# Side-chain swaps in a nanobody designed against a bacterial SH3 domain-containing protein

The target was a bacterial SH3 domain-containing protein, or possibly one domain of it.

Target sequence: MALPALAYGSDSGTVYCGTNDVAVRHRTYDYTVIQVPSGTTIDTRNYASYTTSTTTTLISGTKTWRVLSWEGGVDASATYGFCWGN

Starting nanobody (VHH), numbered sequentially along the chain: EVQLVESGGGLVQPGGSLRLSCAASGRSFSTAIMGWFRQAPGKGRELVASIDGSGTYIYYPDSVEGRFTISRDNAKRMVYLQMNSLRAEDTAVYYCAADVEIAPGDYEDYWGQGTQVTVSS

Structure prediction before any mutation:
């Protein structure tokens, strides 16, 4: 049922924000690494249970993003990059 | 195409120390997220340390916090795990792991073959 989505240990993509800042919404469990652009870690979280949260940045333009959680996993249906106002 | 080779495992008494090394070959070491996992017989694989490419973001679970230290040397393409105050429950095969960007937007996880650590009186 939901286990295949919960078994994904990472998710990534590209967001096209122009002059707006990049943000990453993520739903993960356990130790989580958030990268913007991909390869550059900008935030980490450590959740006791699956938790949805957002990491905002001061990085604009077209950027890749990546979320990794080796042990707990990443809910890909609730994890994505988006553009944050300001 | 990325290879990870662990070394430094062995037999040690409780309270002792070991330093594990992981030599990485192949692409993109300096940006890879590196980690050490362990697996005891009959148990699942467990993350015991993680370090990002810059060395700024480091993680340990409570079971090893204060006793284990991960570090990396990007120039030498090495990752280390210093294990102090070892306990019997630390007995496991220890694996080096890497999360590597192999193409834009494409990632693969690579694993070493493991090194045995045995803590026994």
């Amino acid at each position: 049922m939901a286990l295949p989505a919960l078994a994904y240990g990472s998710d990534s993509g590209t967001v096209y924000c122009g002059t707006n800042d990049v943000a990453v919404r993520h739903r993960t469990y356990d130790y989580t690494v958030i990268q913007v652009p991909s390869g550059t870690t900008i935030d980490t979280r450590n959740y006791a249970s699956y938790t949805t949260s957002t990491t905002t940045t001061l990085i604009s333009g077209t950027k890749t993003w990546r979320v990794l959680s080796w042990e707990g996993g990443v809910d890909a249906s609730a994890t994505y990059g988006f553009c944050w106002g300001n | 195409e990325v290879q990870l080779v662990e070394s430094g495992g062995g037999l040690v008494q409780p309270g002792g120390s070991l330093r594990l090394s992981c030599a990485a070959s192949g692409r993109s070491f300096s940006t890879a997220i590196m980690g050490w996992f362990r697996q005891a017989p009959g148990k699942g694989r467990e993350l015991v340390a993680s370090i990002d490419g810059s060395g700024t973001y480091i993680y340990y679970p409570d079971s090893v916090e204060g006793r284990f230290t991960i570090s990396r040397d990007n120039a030498k393409r090495m990752v280390y795990l210093q294990m102090n105050s070892l306990r019997a429950e630390d007995t496991a095969v220890y694996y080096c792991a890497a999360d590597v960007e192999i193409a834009p937007g494409d990632y693969e996880d690579y694993w070493g073959q493991g090194t045995q650590v045995t803590v026994s009186s």

All structures were predicted, and every effect on binding was computed from those models rather than measured.

## CDR2 and CDR1

Round 1 changed binder Tyr57 to Glu, and the variant's predicted affinity was far lower than that of the parent sequence, the best design so far. In CDR2, the tyrosine had lain along target Thr41, Ile42, Asp43 and Thr44 and formed a hydrogen bond to the Ile42 backbone. The variant could not be placed reliably on the target. Glutamate probably failed to replace the broad ring, and its negative charge may have been unwelcome near target Asp43.

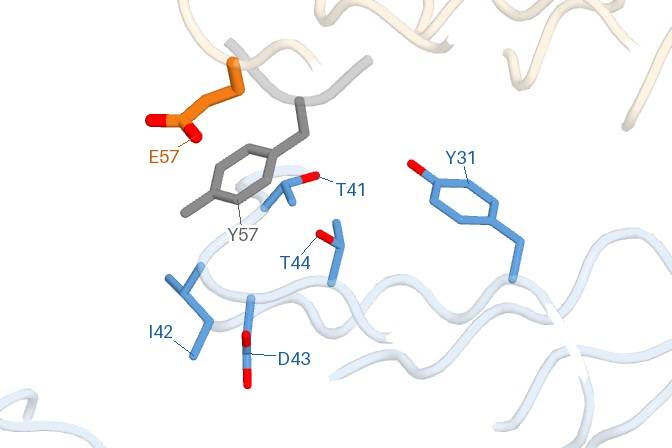
Binder Tyr57 to Glu near target Tyr31 and Thr41 to Thr44, with the old side chain in gray, the new one in orange and target residues in blue. The close-ups each come from a single predicted structure, whose polar contacts are dashed; the text goes by what most predictions agree on, which may be fewer bonds.

In round 2, modelled binding remained comparable after binder Met34 to Tyr. This CDR1 residue only grazed target Trp70, both before and after the swap. The equivalent side chain in most nanobodies points into the domain's own core, which could explain why a ring added nothing at the interface. The parent sequence was kept.

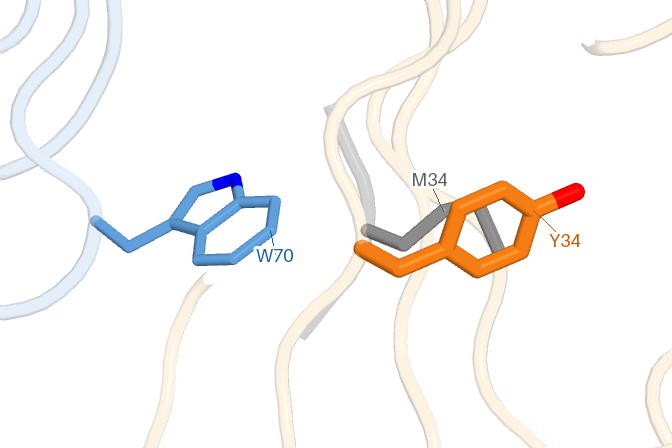
Binder Met34 to Tyr, shown with target Trp70.

Introducing Tyr59 to Leu into the binder in round 3 decreased its predicted affinity. The CDR2 tyrosine had rested against target Tyr31, whereas the leucine variant gave no dependable model of the complex. Leucine is hydrophobic but shorter and lacks a flat face, so it may have been a poor substitute in a contact between aromatic rings.

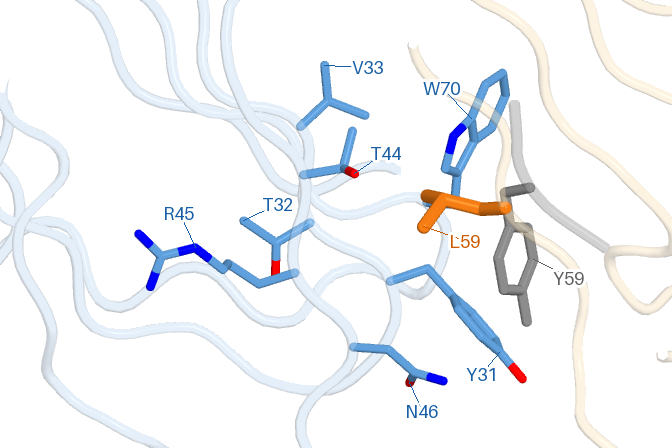
Binder Tyr59 to Leu among target residues including Tyr31, Val33, Thr44 and Trp70.

Round 4 tested binder Ala32 to Ser, a neutral change for computed binding. Neither residue at this CDR1 position made a consistent contact with the target. The added hydroxyl apparently had no partner across the interface, and the swap was not carried forward.

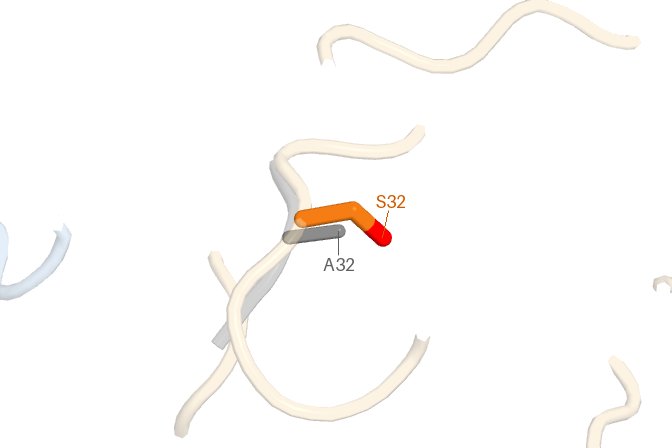
Binder Ala32 to Ser, with no target residue close enough to be drawn.

In round 5, binder Ile33 to Glu seemed to hurt predicted binding severely. Unlike its neighbors, this CDR1 isoleucine had sat directly against the target, touching Val33 and Trp70. With glutamate, the binder's placement became uncertain. Burying a carboxylate against such nonpolar side chains would strip it of water with little compensation, a likely reason for the loss.

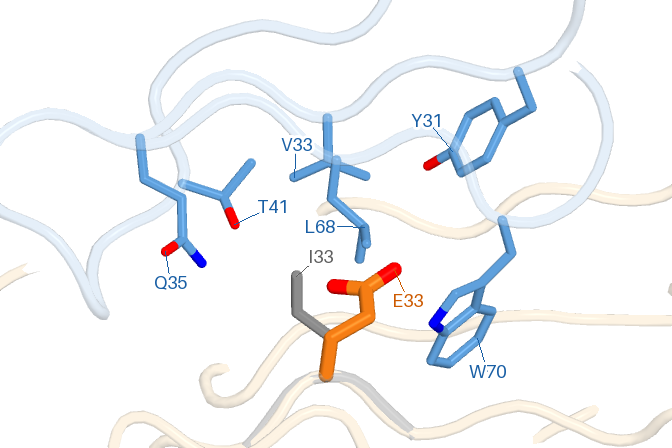
Binder Ile33 to Glu, laid onto the earlier design's pose, near target Val33, Leu68 and Trp70.

## The surface around target Trp70

Round 6 changed binder Asp109 to Ala in CDR3, and predicted binding improved. The aspartate had been hydrogen-bonded to target Trp70, while the alanine instead lay against target Tyr8. Elsewhere, binder Ser50 gained a hydrogen bond to Trp70, binder Asp99 came against Tyr8, and the backbone of binder Gly105 formed a hydrogen bond to target Ser12.

Removing a charge from this aromatic neighborhood may have let CDR3 settle more closely, with Ser50 supplying Trp70 with another polar partner. The Ala109 variant became the parent sequence.

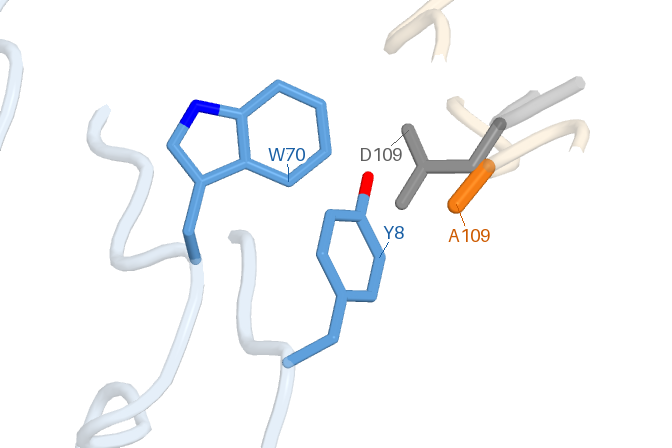
Binder Asp109 to Ala beside target Tyr8 and Trp70.

In round 7, the variant carrying binder Asp99 to Ile had a much lower modelled affinity than the parent sequence. This CDR3 aspartate had formed a salt bridge with target Arg66 and a hydrogen bond with target Tyr8, while also touching Leu68 and Trp70. Isoleucine kept only the contacts with Leu68 and Trp70.

The framework contacts changed too. Binder Phe37 and Leu47 met target Tyr31, and Leu47 lost its contact with Trp70 and its backbone hydrogen bond to target Glu71. Binder Ile33 also left Leu68. The aspartate's polar interactions had probably helped to hold the whole interface in register.

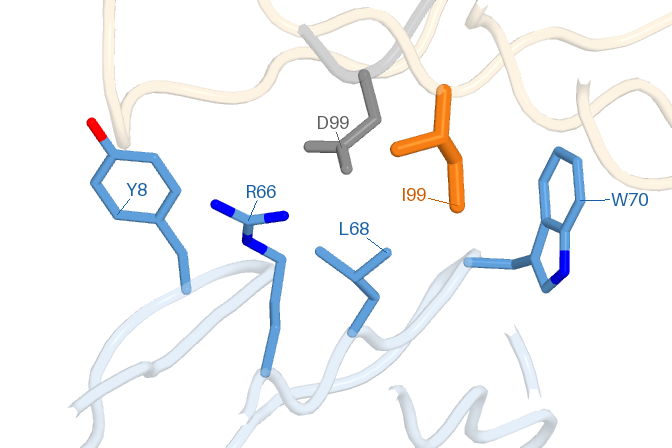
Binder Asp99 to Ile among target Tyr8, Arg66, Leu68 and Trp70.

Predicted binding deteriorated sharply in round 8, after binder Gly35 to Tyr. The glycine, at the end of CDR1, had made only glancing contact with target Trp70. The tyrosine lay against target Leu6 in a shifted complex, where binder Ala109 also met Leu6 and binder Trp111 met target Leu3 and Leu6. Binder Ile33 lost its hold on target Val33, Leu68 and Trp70. Having no side chain, glycine had probably left the space that Trp70 needed.

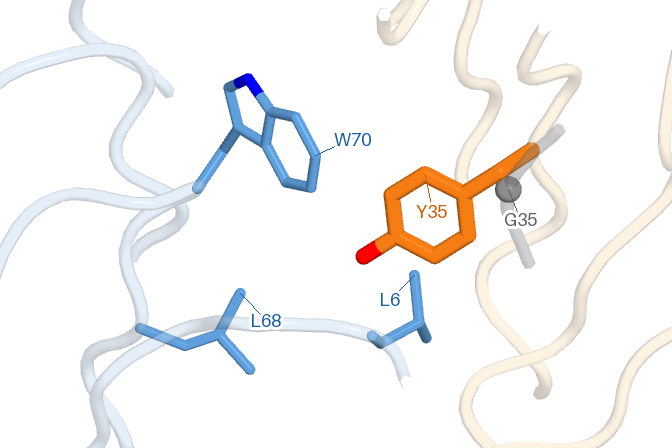
Binder Gly35 to Tyr, shown with target Leu6, Leu68 and Trp70.

Introducing Ile33 to Trp into the binder in round 9 greatly decreased its computed affinity. In the parent sequence, the isoleucine fitted against target Val33, Leu68 and Trp70, but no well-defined complex emerged with tryptophan. The large, rigid indole was presumably too bulky for this spot. Together with the glutamate result, this suggested that both size and polarity mattered at position 33.

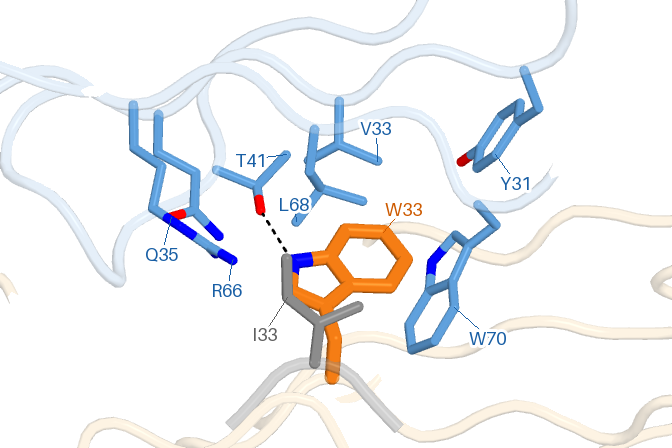
Binder Ile33 to Trp among target residues including Val33, Gln35, Leu68 and Trp70.

## CDR2 and the base of CDR3

Round 10 repeated binder Tyr57 to Glu, now alongside Ala109, and the swap was a setback for predicted binding, though a smaller one than in round 1. This time the complex could be modelled. Glutamate retained contact with target Thr41 but lost Ile42, Asp43 and Thr44, along with the backbone hydrogen bond.

Binder Arg45 gained a salt bridge with target Glu71, and binder Tyr59 reached target Thr44. However, binder Leu47 lost its contact with target Trp70 and its hydrogen bond to Glu71, and binder Ile33 parted from target Leu68. The new contacts apparently could not make up for those given up with the tyrosine.

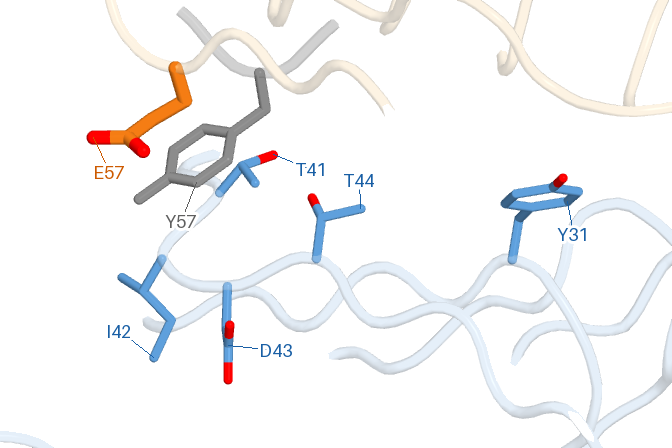
Binder Tyr57 to Glu near target Tyr31, Thr41, Ile42, Asp43 and Thr44.

In round 11, binder Ala97 to Lys appeared to do considerable harm to modelled binding. The alanine, at the start of CDR3, had set its methyl group against target Trp70. The lysine variant had no convincing placement on the target. Lysine can pair favorably with an aromatic ring, but there was probably too little room here for its length or too little water for its charge.

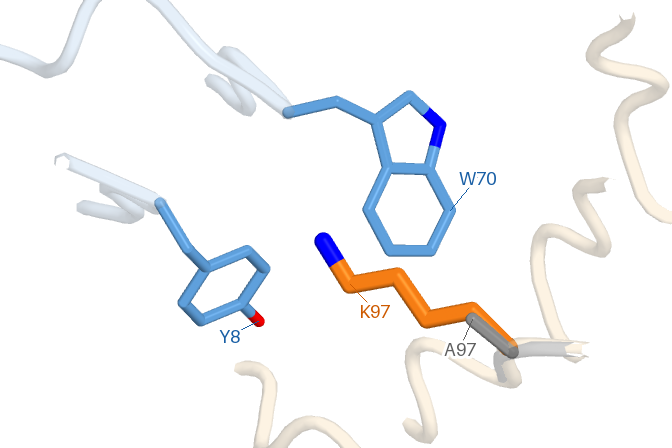
Binder Ala97 to Lys, laid onto the earlier design's pose, with target Tyr8 and Trp70.

Round 12 changed binder Asp99 to Phe, and predicted binding fell steeply. No trustworthy arrangement of the complex was found. Phenylalanine might seem suited to target Tyr8, Leu68 and Trp70, but it could reproduce neither the aspartate's hydrogen bond to Tyr8 nor its salt bridge to target Arg66. As with isoleucine, the missing polar interactions were a likely cause, perhaps compounded by bulk.

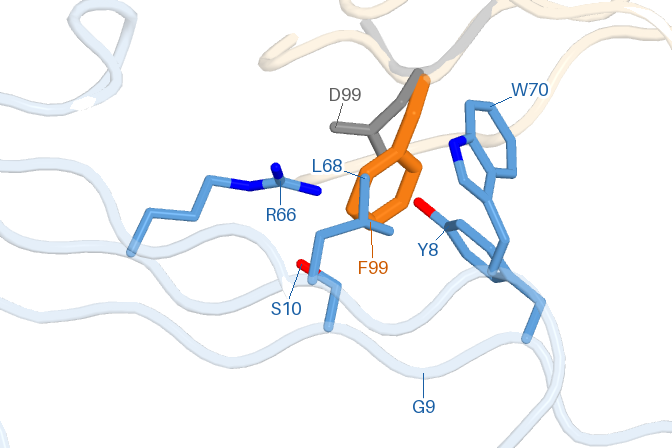
Binder Asp99 to Phe, laid onto the earlier design's pose, near target Tyr8, Arg66, Leu68 and Trp70.

In round 13, the variant with binder Asp52 to Tyr had a far lower predicted affinity than the parent sequence. The short CDR2 aspartate had rested against target Thr41, and with tyrosine the binding position was left unresolved. The ring may have crowded that strand of the target, although this swap alone could not separate added size from lost charge.

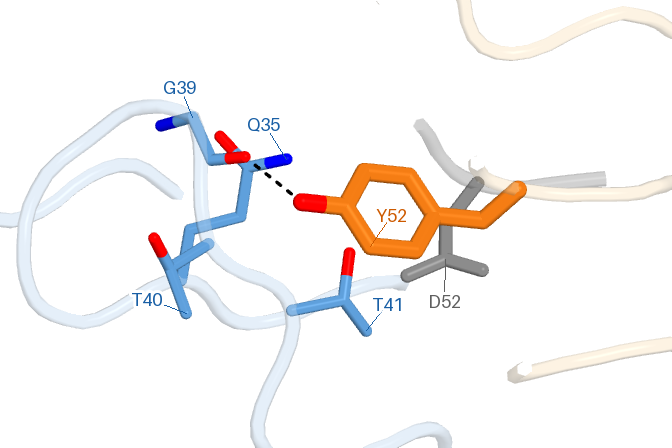
Binder Asp52 to Tyr beside target Gln35, Gly39, Thr40 and Thr41.

Computed binding improved greatly in round 14, after binder Ala109 to Val. Alanine had touched only target Tyr8, whereas valine reached both Tyr8 and Trp70. In CDR2, binder Asp52 also gained a hydrogen bond to target Thr41.

The branched side chain probably filled space that alanine had left beside the two rings, without bringing back the charge of the original aspartate. The Val109 variant became the parent sequence.

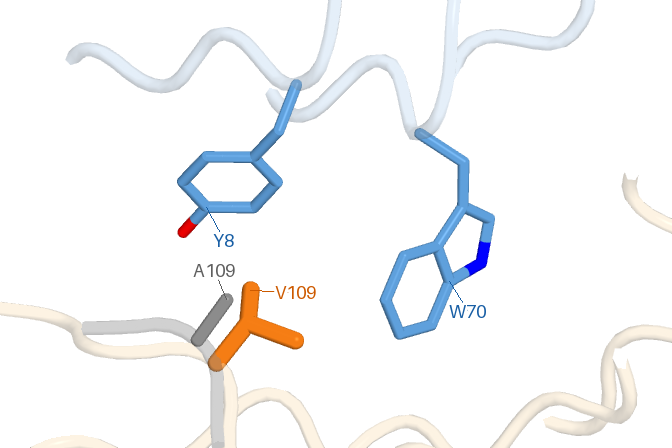
Binder Ala109 to Val beside target Tyr8 and Trp70.

## The patch around target Leu68

Introducing Ile33 to Leu into the binder in round 15 left its predicted affinity essentially unchanged. Leucine met the same target residues as isoleucine: Val33, Leu68 and Trp70. Binder Tyr107 gained a hydrogen bond to the backbone of target Gly39, while those from binder Asp52 to target Thr41 and from binder Gly105 to target Ser12 disappeared. The patch seemed to accept either branching pattern in an aliphatic side chain of this size. The parent sequence retained Ile33.

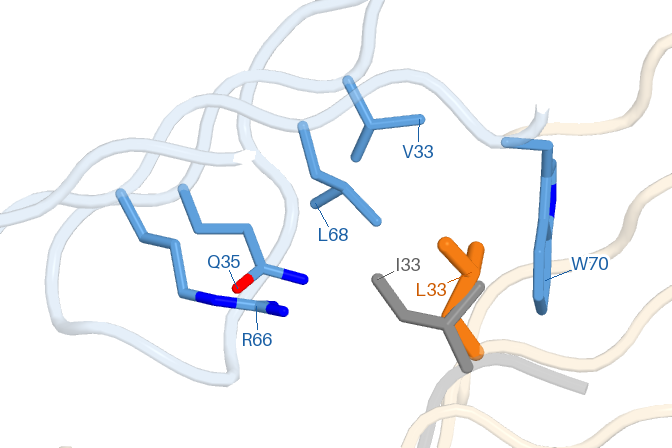
Binder Ile33 to Leu near target Val33, Gln35, Arg66, Leu68 and Trp70.

Round 16 tested binder Asp99 to Asn, a major setback for modelled binding. The complex could no longer be predicted with assurance. Asparagine nearly matches aspartate in size and can still form hydrogen bonds, as aspartate did with target Tyr8, but it cannot make a salt bridge with target Arg66. Taken with the isoleucine and phenylalanine variants, this pointed to the negative charge as the feature that mattered.

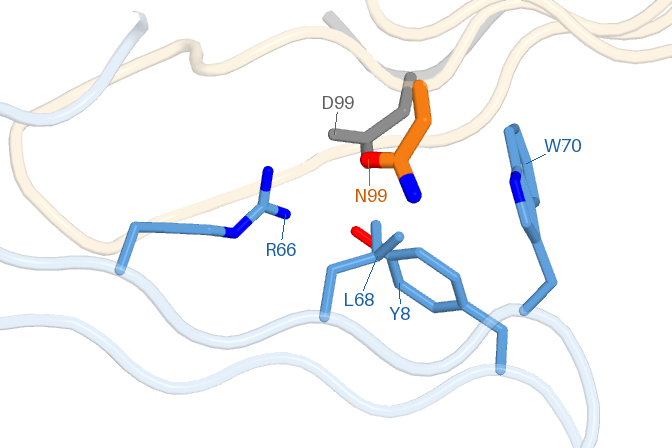
Binder Asp99 to Asn, laid onto the earlier design's pose, with target Tyr8, Arg66, Leu68 and Trp70.

In round 17, binder Ile33 to Ser was predicted to hurt binding badly. Where isoleucine had fitted against target Val33, Leu68 and Trp70, serine merely brushed Gln35, Thr41 and Trp70. Binder Tyr107 gained contact with target Ser38 and a hydrogen bond to the Gly39 backbone, and binder Asp52 and Gly105 lost their hydrogen bonds to the target.

The same hydrogen bonds had changed with leucine at no evident cost. The likelier explanation was therefore that the small, polar serine left the hydrophobic patch uncovered.

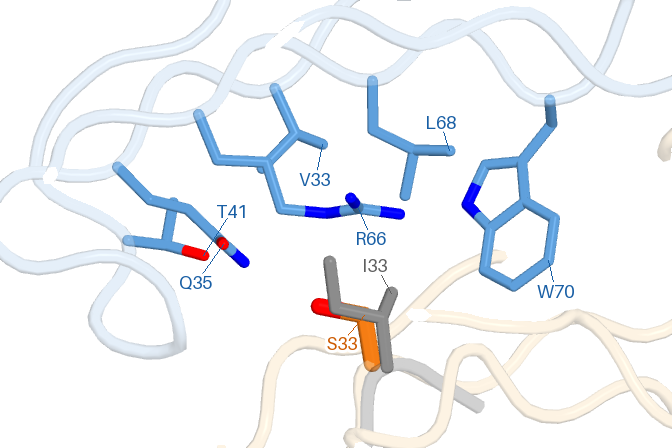
Binder Ile33 to Ser near target Val33, Gln35, Thr41, Leu68 and Trp70.

## The interface as a whole

The best design was that of round 14, which differed from the start only by binder Asp109 to Val, reached by way of alanine. It was predicted to bind far better than the starting nanobody, and its interface was modelled with confidence.

Final sequence: EVQLVESGGGLVQPGGSLRLSCAASGRSFSTAIMGWFRQAPGKGRELVASIDGSGTYIYYPDSVEGRFTISRDNAKRMVYLQMNSLRAEDTAVYYCAADVEIAPGDYEVYWGQGTQVTVSS

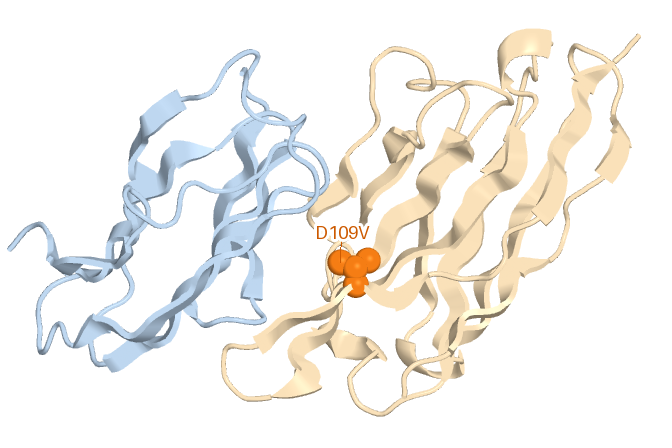
The final complex, with the target in pale blue, the binder in pale orange and the side chain that differs from the start as orange spheres.

The predictions favored a close, largely nonpolar surround for target Trp70. On the binder, this meant Val109 spanning target Tyr8 and Trp70, and a medium-sized aliphatic residue, Ile or Leu, at position 33 against target Val33, Leu68 and Trp70. Small residues at positions 35 and 97 appeared to leave room for the indole. Binder Ser50 and the framework residues Phe37 and Leu47 also contacted it, although they were never varied.

The models further favored a negative charge at binder position 99, where aspartate paired with target Arg66 and hydrogen-bonded to Tyr8. In CDR2, they preferred Tyr57 along target Thr41 to Thr44, Tyr59 against target Tyr31, and the compact Asp52 beside Thr41. The swaps at binder positions 32 and 34 made little predicted difference.

The changes to avoid, according to the predictions, were charged residues at binder positions 33, 97 and 109, large rings at 33, 35 and 52, a small polar residue at 33, the loss of either contacting CDR2 tyrosine, and removal of the charge at 99.